The target is Mini-ribonuclease 3 from Bacillota: MPKADELSPAHWAYLGDALYEVYVREQLVRDPAYRNTGELHREAIKYVRAEAQARIVSYITPRLTAEERELIRKGRNQKCGHIPAHTNAVTYRYSTAWESLLGYLYLTGRKERMAELMAAGFAYLKAEQERATPQAGSKPKAARQEGETWK

The starting design is a minibinder of 63 residues: NNYARYAEIFFELLKNGDYEAAFDFIVEVSKDLSEEDQDRLEDAFMAYFDGEPDDEILALLRQ

Predicted complex (target, then binder):
């Protein structure tokens, strides 16, 4: 059985794509704000689209270990034949890098770290969306921690 | 053409601690850049968080 380092970053990303999707869907189905599958679908897209995943990388990079930043570089540098026609090339590469980091952590048994990073990324995106579209009359959601010393 | 100006703006965003804005700037200007110039900005972004001193970051940005 090949070790994680004998697989390509594309293989890591293939796995990480599914892991992150499961994480996002679980967060949304547990949230009482979403009452039907149409709302769940529309909301999930905001978290799993390439632009969102790339923004997670920009947010978490200062909080990664040196090894994790190197894994991001490897995932970003993965050669690909074609960038999807409607996606910015930088955005696509960093969305792939996010997925490859998650896949690698999973394959090496670091599931607690993987979950920590997914939680940080999800919370970041949720807080960002709430600032962009404040809801009139709604109670503030729990504030995402700024300056929190998590590693 | 515009790369030198973009690199200057990008470095200033990093120095100010505006990291998400620095990354957003890479995405915004990337359509104006060769793959090589995109890579320079991206490599500098990662190297900054590895603790590389300013002169090494500037060297990456200049090639």
């Amino acid at each position: 059985m090949p070790k994680a380092d004998e697989l390509s970053p594309a293989h890591w990303a293939y796995l990480g794509d599914a892991l992150y999707e499961v994480y996002v869907r679980e967060q949304l189905v547990r949230d009482p704000a979403y009452r039907n599958t149409g709302e769940l679908h529309r909301e999930a897209i905001k978290y799993v689209r390439a632009e969102a995943q790339a923004r997670i990388v920009s947010y978490i990079t200062p909080r990664l270990t040196a090894e994790e930043r190197e894994l991001i570089r490897k995932g970003r540098n993965q050669k690909c034949g074609h960038i999807p026609a409607h996606t910015n090339a930088v955005t696509y590469r960093y969305s792939t890098a996010w997925e490859s980091l998650l896949g690698y952590l999973y394959l090496t048994g670091r599931k607690e770290r993987m979950a920590e990073l997914m939680a940080a990324g999800f919370a970041y995106l949720k807080a960002e969306q709430e600032r962009a579209t404040p809801q009139a009359g709604s109670k503030p959601k729990a504030a995402r921690q700024e300056g929190e010393t998590w590693k | 053409n515009n790369y030198a100006r973009y690199a200057e703006i990008f470095f200033e965003l990093l120095k100010n601690g505006d990291y998400e804005a620095a990354f957003d700037f890479i995405v915004e200007v990337s359509k104006d850049l060769s793959e090589e110039d995109q890579d320079r900005l991206e490599d500098a972004f990662m190297a900054y968080f590895d603790g590389e001193p300013d002169d090494e970051i500037l060297a990456l940005l200049r090639q």

The site is mostly helical. The binder's second helix lies against target residues including Ala54, Ser58, Val90 and Tyr94, while its third faces a positively charged stretch formed by Arg69, Arg73, Arg76 and Arg93. Of the residues named here, those numbered up to 50 belong to the binder and the rest to the target. All structures and changes in binding come from computation, not experiment. Each candidate is built on the baseline, the best design so far, and compared with it.

Problem: What happens with leucine in place of Phe23 and serine in place of Asp43?

Solution: Predicted binding is much weaker. On the second helix, Phe23 rests against the target's Ala54, Ser58, Val90 and Tyr94. The candidate docks differently, with Leu23 meeting Arg76, Arg93 and Tyr94, and neutral Ser43 gives up a salt bridge to Arg76. Either mutation could be responsible.

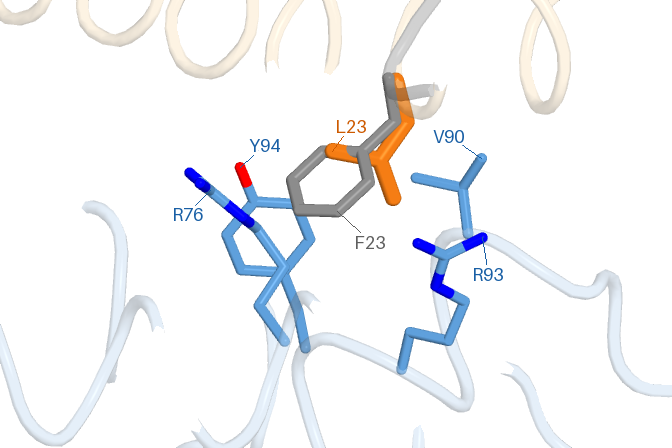
Leucine (orange) in place of Phe23 (gray), with target Arg76, Val90, Arg93 and Tyr94 (blue) and the old binder overlaid on the new pose. Only one of the repeated predictions is pictured each time, with dashes for its possible hydrogen bonds; the discussion ignores those that don't recur across predictions.

Problem: How about isoleucine in place of Tyr19 and glutamate in place of Asp39?

Solution: Again, modelled binding is far weaker. Tyr19 lies against the target's Pro62, whereas Ile19 meets Arg55, Ser58 and Tyr59 in a different pose. Position 39 loses only a glancing contact with Arg93, so the missing ring is the likelier cause.

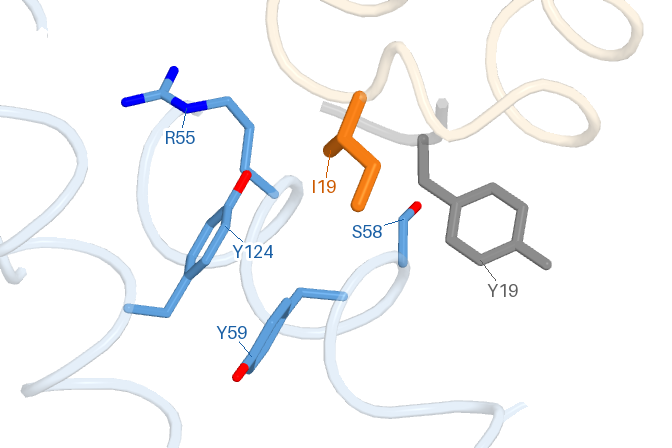
Isoleucine in place of Tyr19 near target Arg55, Ser58, Tyr59 and Tyr124, with the old binder overlaid on the new pose.

Problem: What do glutamine in place of Met46 and isoleucine in place of Phe49 do?

Solution: They weaken predicted binding. On the third helix, Met46 nestles among the target's Thr61, Ile72, Arg73 and Tyr94, but Gln46 only grazes nearby arginines. Ile49 still touches Thr61 and Pro62, yet loses both packing and a backbone hydrogen bond with Arg69.

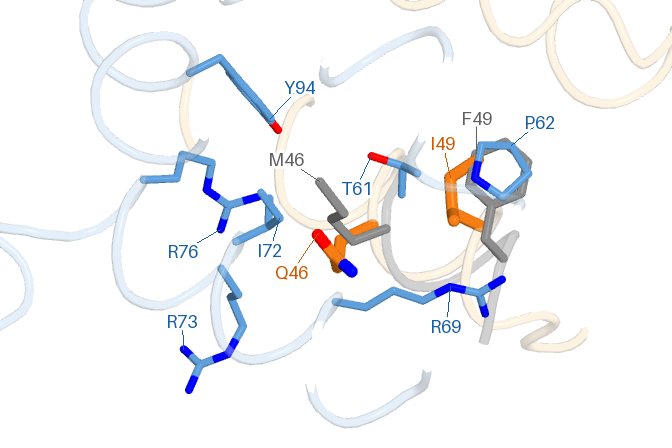
Glutamine and isoleucine in place of Met46 and Phe49, with target Thr61, Pro62, Arg69 and Arg73.

Problem: What follows from methionine in place of Phe23 and aspartate in place of Glu42?

Solution: Binding is predicted to be much weaker. Met23 keeps most of the ring's neighbours, trading the target's Val90 for Val57. The shorter Asp42 retains the salt bridge to Arg93 but loses the one to Arg76. Lost aromatic shape and reduced reach may both contribute.

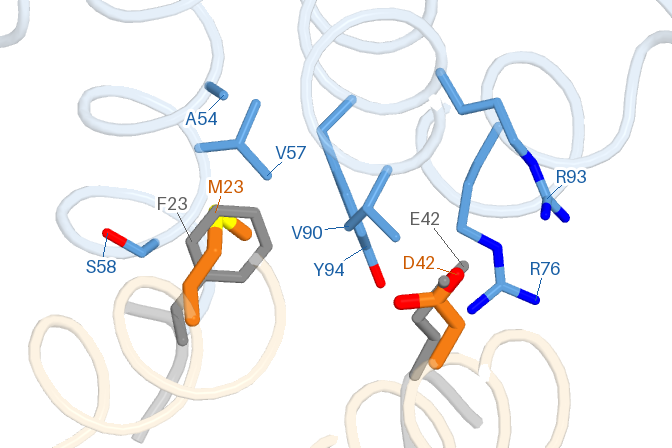
Methionine and aspartate in place of Phe23 and Glu42, with target Val57, Arg76, Arg93 and Tyr94.

Problem: How does the binder fare with asparagine in place of Asp24 and glutamine in place of Met46?

Solution: Predicted binding is essentially unchanged, and the baseline stays. Asn24 drops a salt bridge to the target's Arg55, while Gln46 exchanges most of methionine's packing for a hydrogen bond to the Arg69 backbone. This hints that Ile49 was the costlier mutation in the earlier Gln46 candidate.

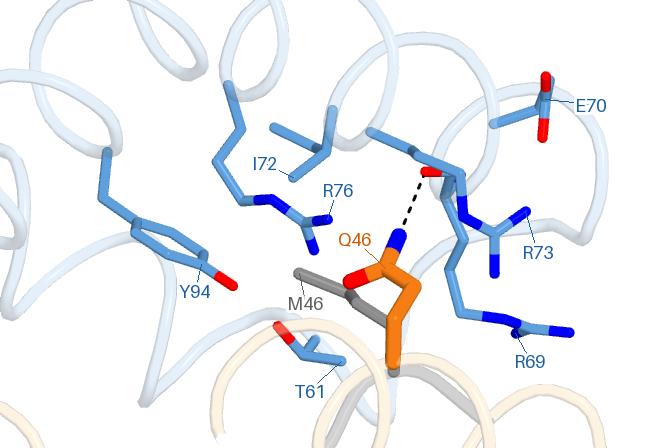
Glutamine in place of Met46, with target Arg69, Ile72 and Arg73.

Problem: What about methionine in place of Phe23 and leucine in place of Met46?

Solution: Computed binding weakens. Met23 reaches only the target's Ser58 and Tyr94, and Leu46 only Ile72 and Arg73. Both remain hydrophobic but cover less of the site, suggesting that shape matters too.

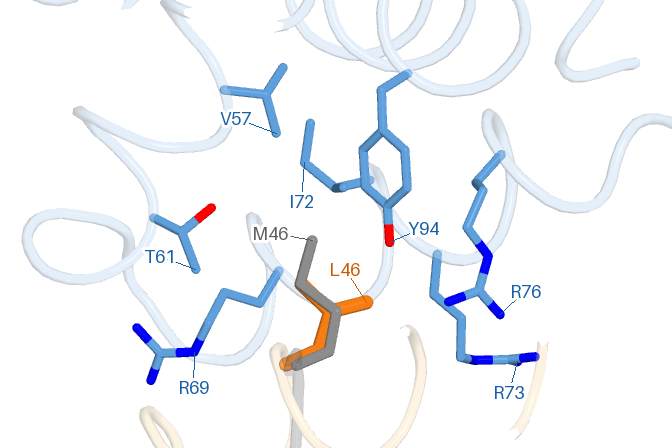
Leucine in place of Met46, with target Thr61, Ile72, Arg73 and Tyr94.

Problem: What comes of methionine in place of Glu42 and aspartate in place of Met46?

Solution: Predicted binding is stronger, and this becomes the baseline. Met42 gives up glutamate's salt bridges and lies along the target's Arg76, Arg93 and Tyr94. Asp46 trades packing for salt bridges to Arg73 and Arg76, while the binder's Asp39 picks up Arg93. Arginine has a hydrocarbon stem and a charged tip, and this arrangement may suit both, though neither mutation is tested alone.

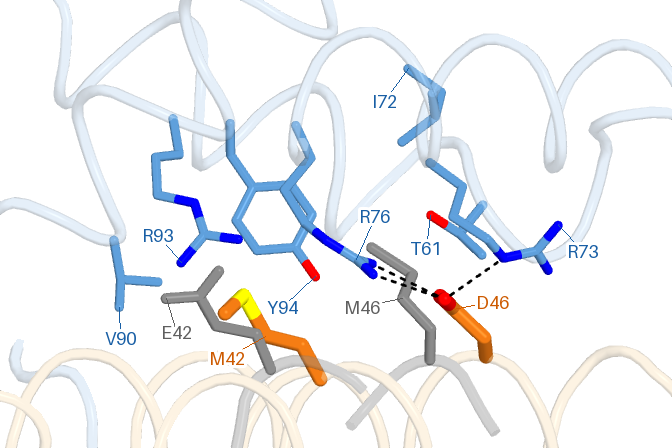
Methionine and aspartate in place of Glu42 and Met46, with target Arg73, Arg76, Arg93 and Tyr94.

Problem: What happens with valine in place of Met42 and tyrosine in place of Phe49?

Solution: The pair makes modelled binding far weaker. Short, branched Val42 no longer reaches the target's Arg93, and Tyr49 keeps Thr61 and Pro62 but loses Arg69. Valine is also less comfortable in a helix, which may add to the cost.

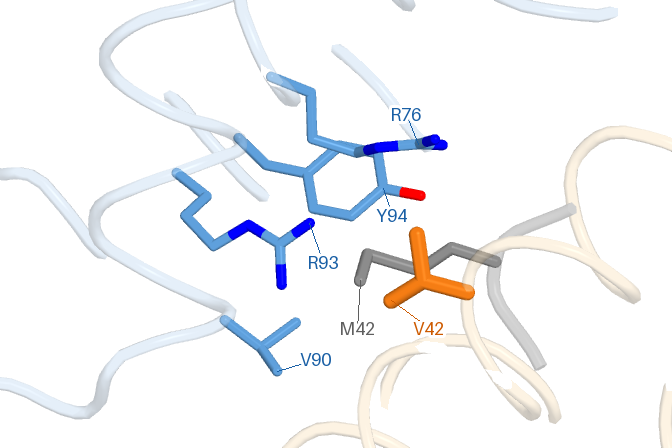
Valine in place of Met42, with target Arg76, Val90, Arg93 and Tyr94.

Problem: How about tyrosine in place of Phe23 and lysine in place of Asp24?

Solution: Weaker binding is predicted. Tyr23 preserves the ring's packing and adds a hydrogen bond to the target's Thr91, but positively charged Lys24 cannot keep the Arg55 salt bridge. Since the Asn24 candidate tolerated losing that bridge, the reversed charge or the added hydroxyl is a likelier explanation.

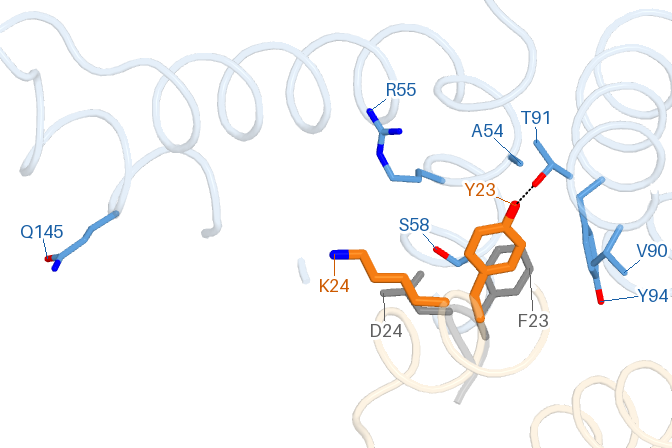
Tyrosine and lysine in place of Phe23 and Asp24, with target Arg55, Thr91 and Tyr94.

Problem: What do alanine in place of Glu28 and serine in place of Asp50 do?

Solution: They leave predicted binding weaker. Position 28 has no lasting contact with the target either way, while Ser50 merely brushes Arg69, with which Asp50 forms a salt bridge. The lost charge pair is the plausible cause.

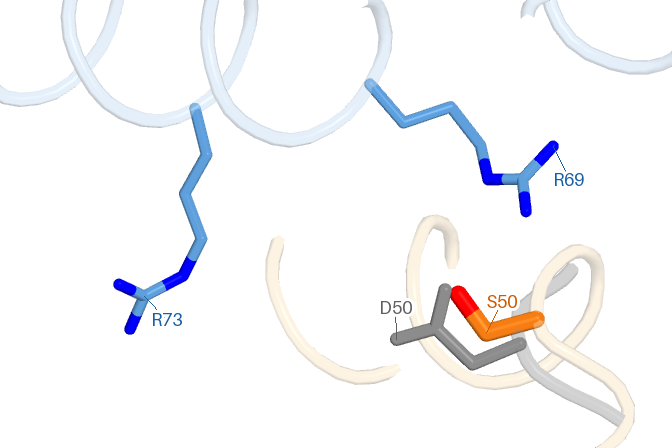
Serine in place of Asp50, with target Arg69 and Arg73.

Problem: What follows from glutamine in place of both Asp39 and Phe49?

Solution: Modelled binding is weaker. Gln39 swaps a salt bridge with the target's Arg93 for a hydrogen bond to Asn77. Gln49 keeps Thr61 and Pro62 and bonds to the Ser58 backbone, but loses Arg69. The new hydrogen bonds apparently do not repay the loss of a charge and a ring.

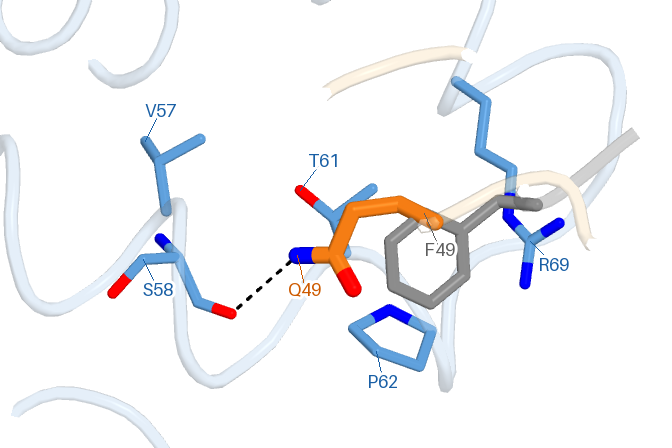
Glutamine in place of Phe49, with target Ser58, Thr61, Pro62 and Arg69.

Problem: How does the binder fare with tryptophan in place of Glu20 and tyrosine in place of Ala21?

Solution: Its predicted binding is much weaker. Where the old residues make little or no contact, Trp20 meets the target's Arg55, Tyr124 and Glu128, and Tyr21 meets Trp150. However, the binder shifts, taking Tyr19 off Pro62 and Phe23 off Ser58 and Tyr94. The added bulk seems to displace more valuable packing.

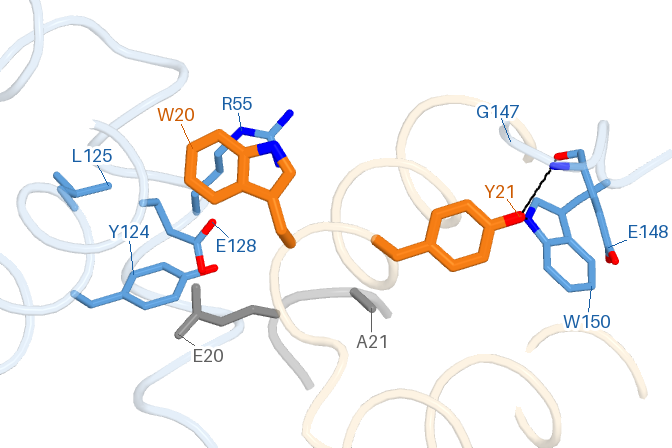
Tryptophan and tyrosine in place of Glu20 and Ala21 near target Arg55, Tyr124, Glu128 and Trp150, with the old binder overlaid on the new pose.

Problem: What about glutamine in place of Glu20 and isoleucine in place of Val27?

Solution: Computed binding strengthens, and both mutations join the baseline. Glu20 only skims the target's Tyr124, whereas Gln20 forms a hydrogen bond with it. Ile27 keeps the backbone hydrogen bond to Asn88 and, being one carbon larger, also reaches Val90. Either contact could explain the gain.

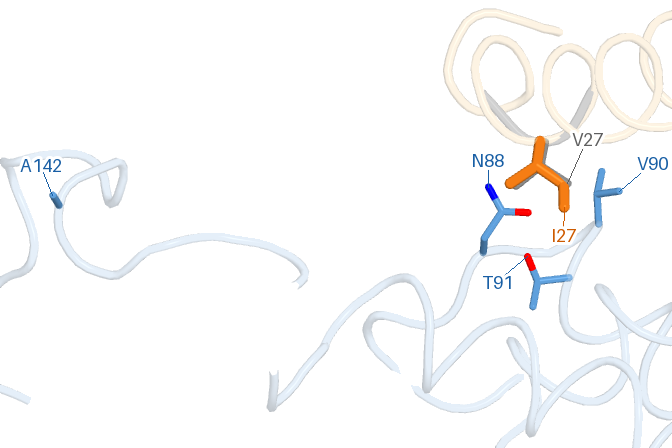
Isoleucine in place of Val27, with target Asn88, Val90 and Thr91.

Problem: What comes of methionine in place of Ile26 and aspartate in place of Lys31?

Solution: Stronger predicted binding makes this the new baseline. Ile26 touches the target's Val90, and the longer Met26 extends to Tyr94 as well. In the binder's loop, Asp31 turns lysine's faint contact with Asn88 into a hydrogen bond. Both may help.

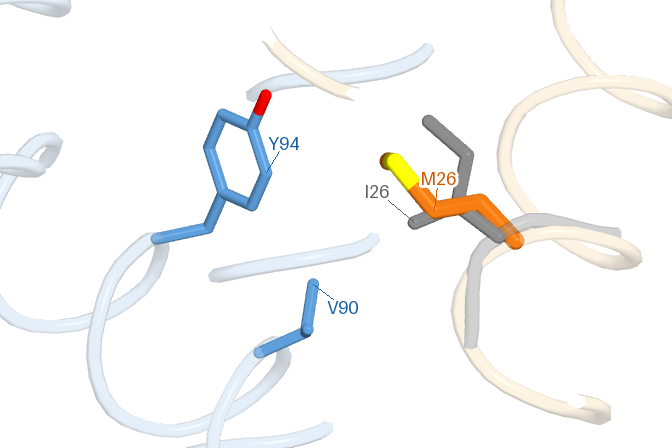
Methionine in place of Ile26, with target Val90 and Tyr94.

Problem: What happens with isoleucine in place of Gln20 and tyrosine in place of Phe23?

Solution: Binding is expected to be weaker. Nonpolar Ile20 loses the hydrogen bond to the target's Tyr124. Tyr23 keeps its packing and adds a hydrogen bond to the Ala54 backbone, so suspicion falls on Ile20, although burying a hydroxyl can also carry a cost.

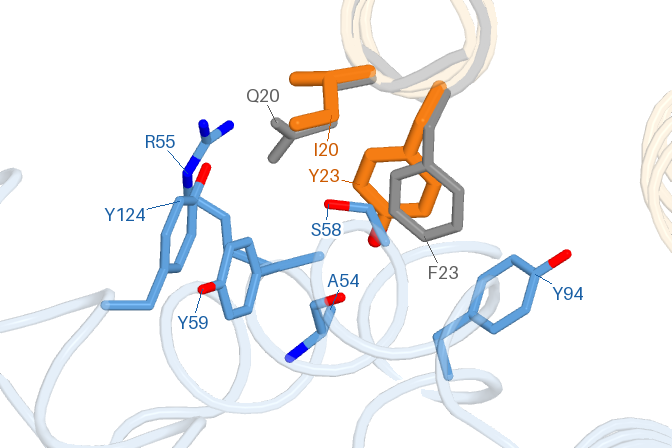
Isoleucine and tyrosine in place of Gln20 and Phe23, with target Ala54, Ser58, Tyr94 and Tyr124.

Problem: How about proline in place of Met26 and phenylalanine in place of Asp31?

Solution: Predicted binding becomes far weaker. Pro26 loses the target's Tyr94 and scarcely reaches Val90, while Phe31 forfeits the Asn88 hydrogen bond. Proline probably distorts the second helix, which could explain why the binder's Gln20 and Ser30 lose contacts too.

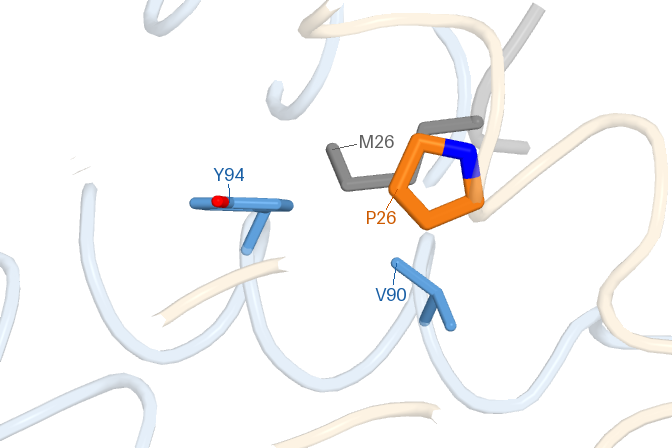
Proline in place of Met26, with target Val90 and Tyr94.

The best design, with much stronger predicted binding than the start, carries Gln20, Met26, Ile27, Asp31, Met42 and Asp46: NNYARYAEIFFELLKNGDYQAAFDFMIEVSDDLSEEDQDRLMDAFDAYFDGEPDDEILALLRQ

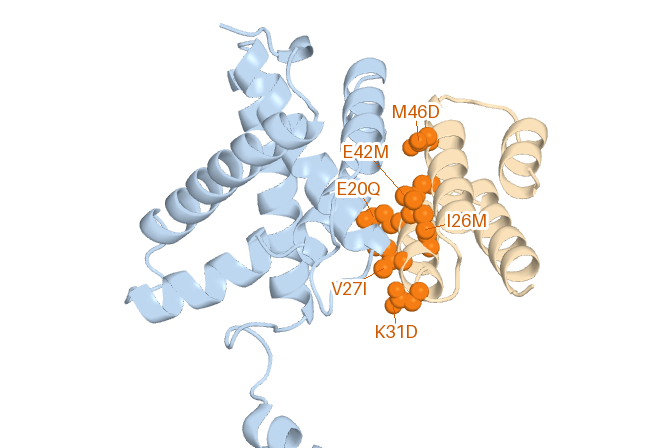
The final complex, with the target pale blue, the binder pale orange and the mutated side chains as orange spheres.

For this target, the predictions favor a hydrophobic centre. The binder's Phe23 covers Ala54, Ser58 and Tyr94, while Met26, Ile27 and Met42 gather around Val90 and Tyr94. Tyr19 and Phe49 hold the patch at Pro62. Around them, the favored side chains are polar: acids at 39, 43, 46 and 50 for the target's arginines, and hydrogen-bonding groups at 20 and 31 for Tyr124 and Asn88. The charge at 24 appears dispensable.

Because the mutations come in pairs, each position's share is an inference. Still, every candidate that replaces Phe23 or Phe49 has weaker predicted binding, even with tyrosine. The predictions also argue against short side chains at 42, bulky rings at 20 and 21, proline within the second helix, and removing the third helix's acids without supplying another nearby.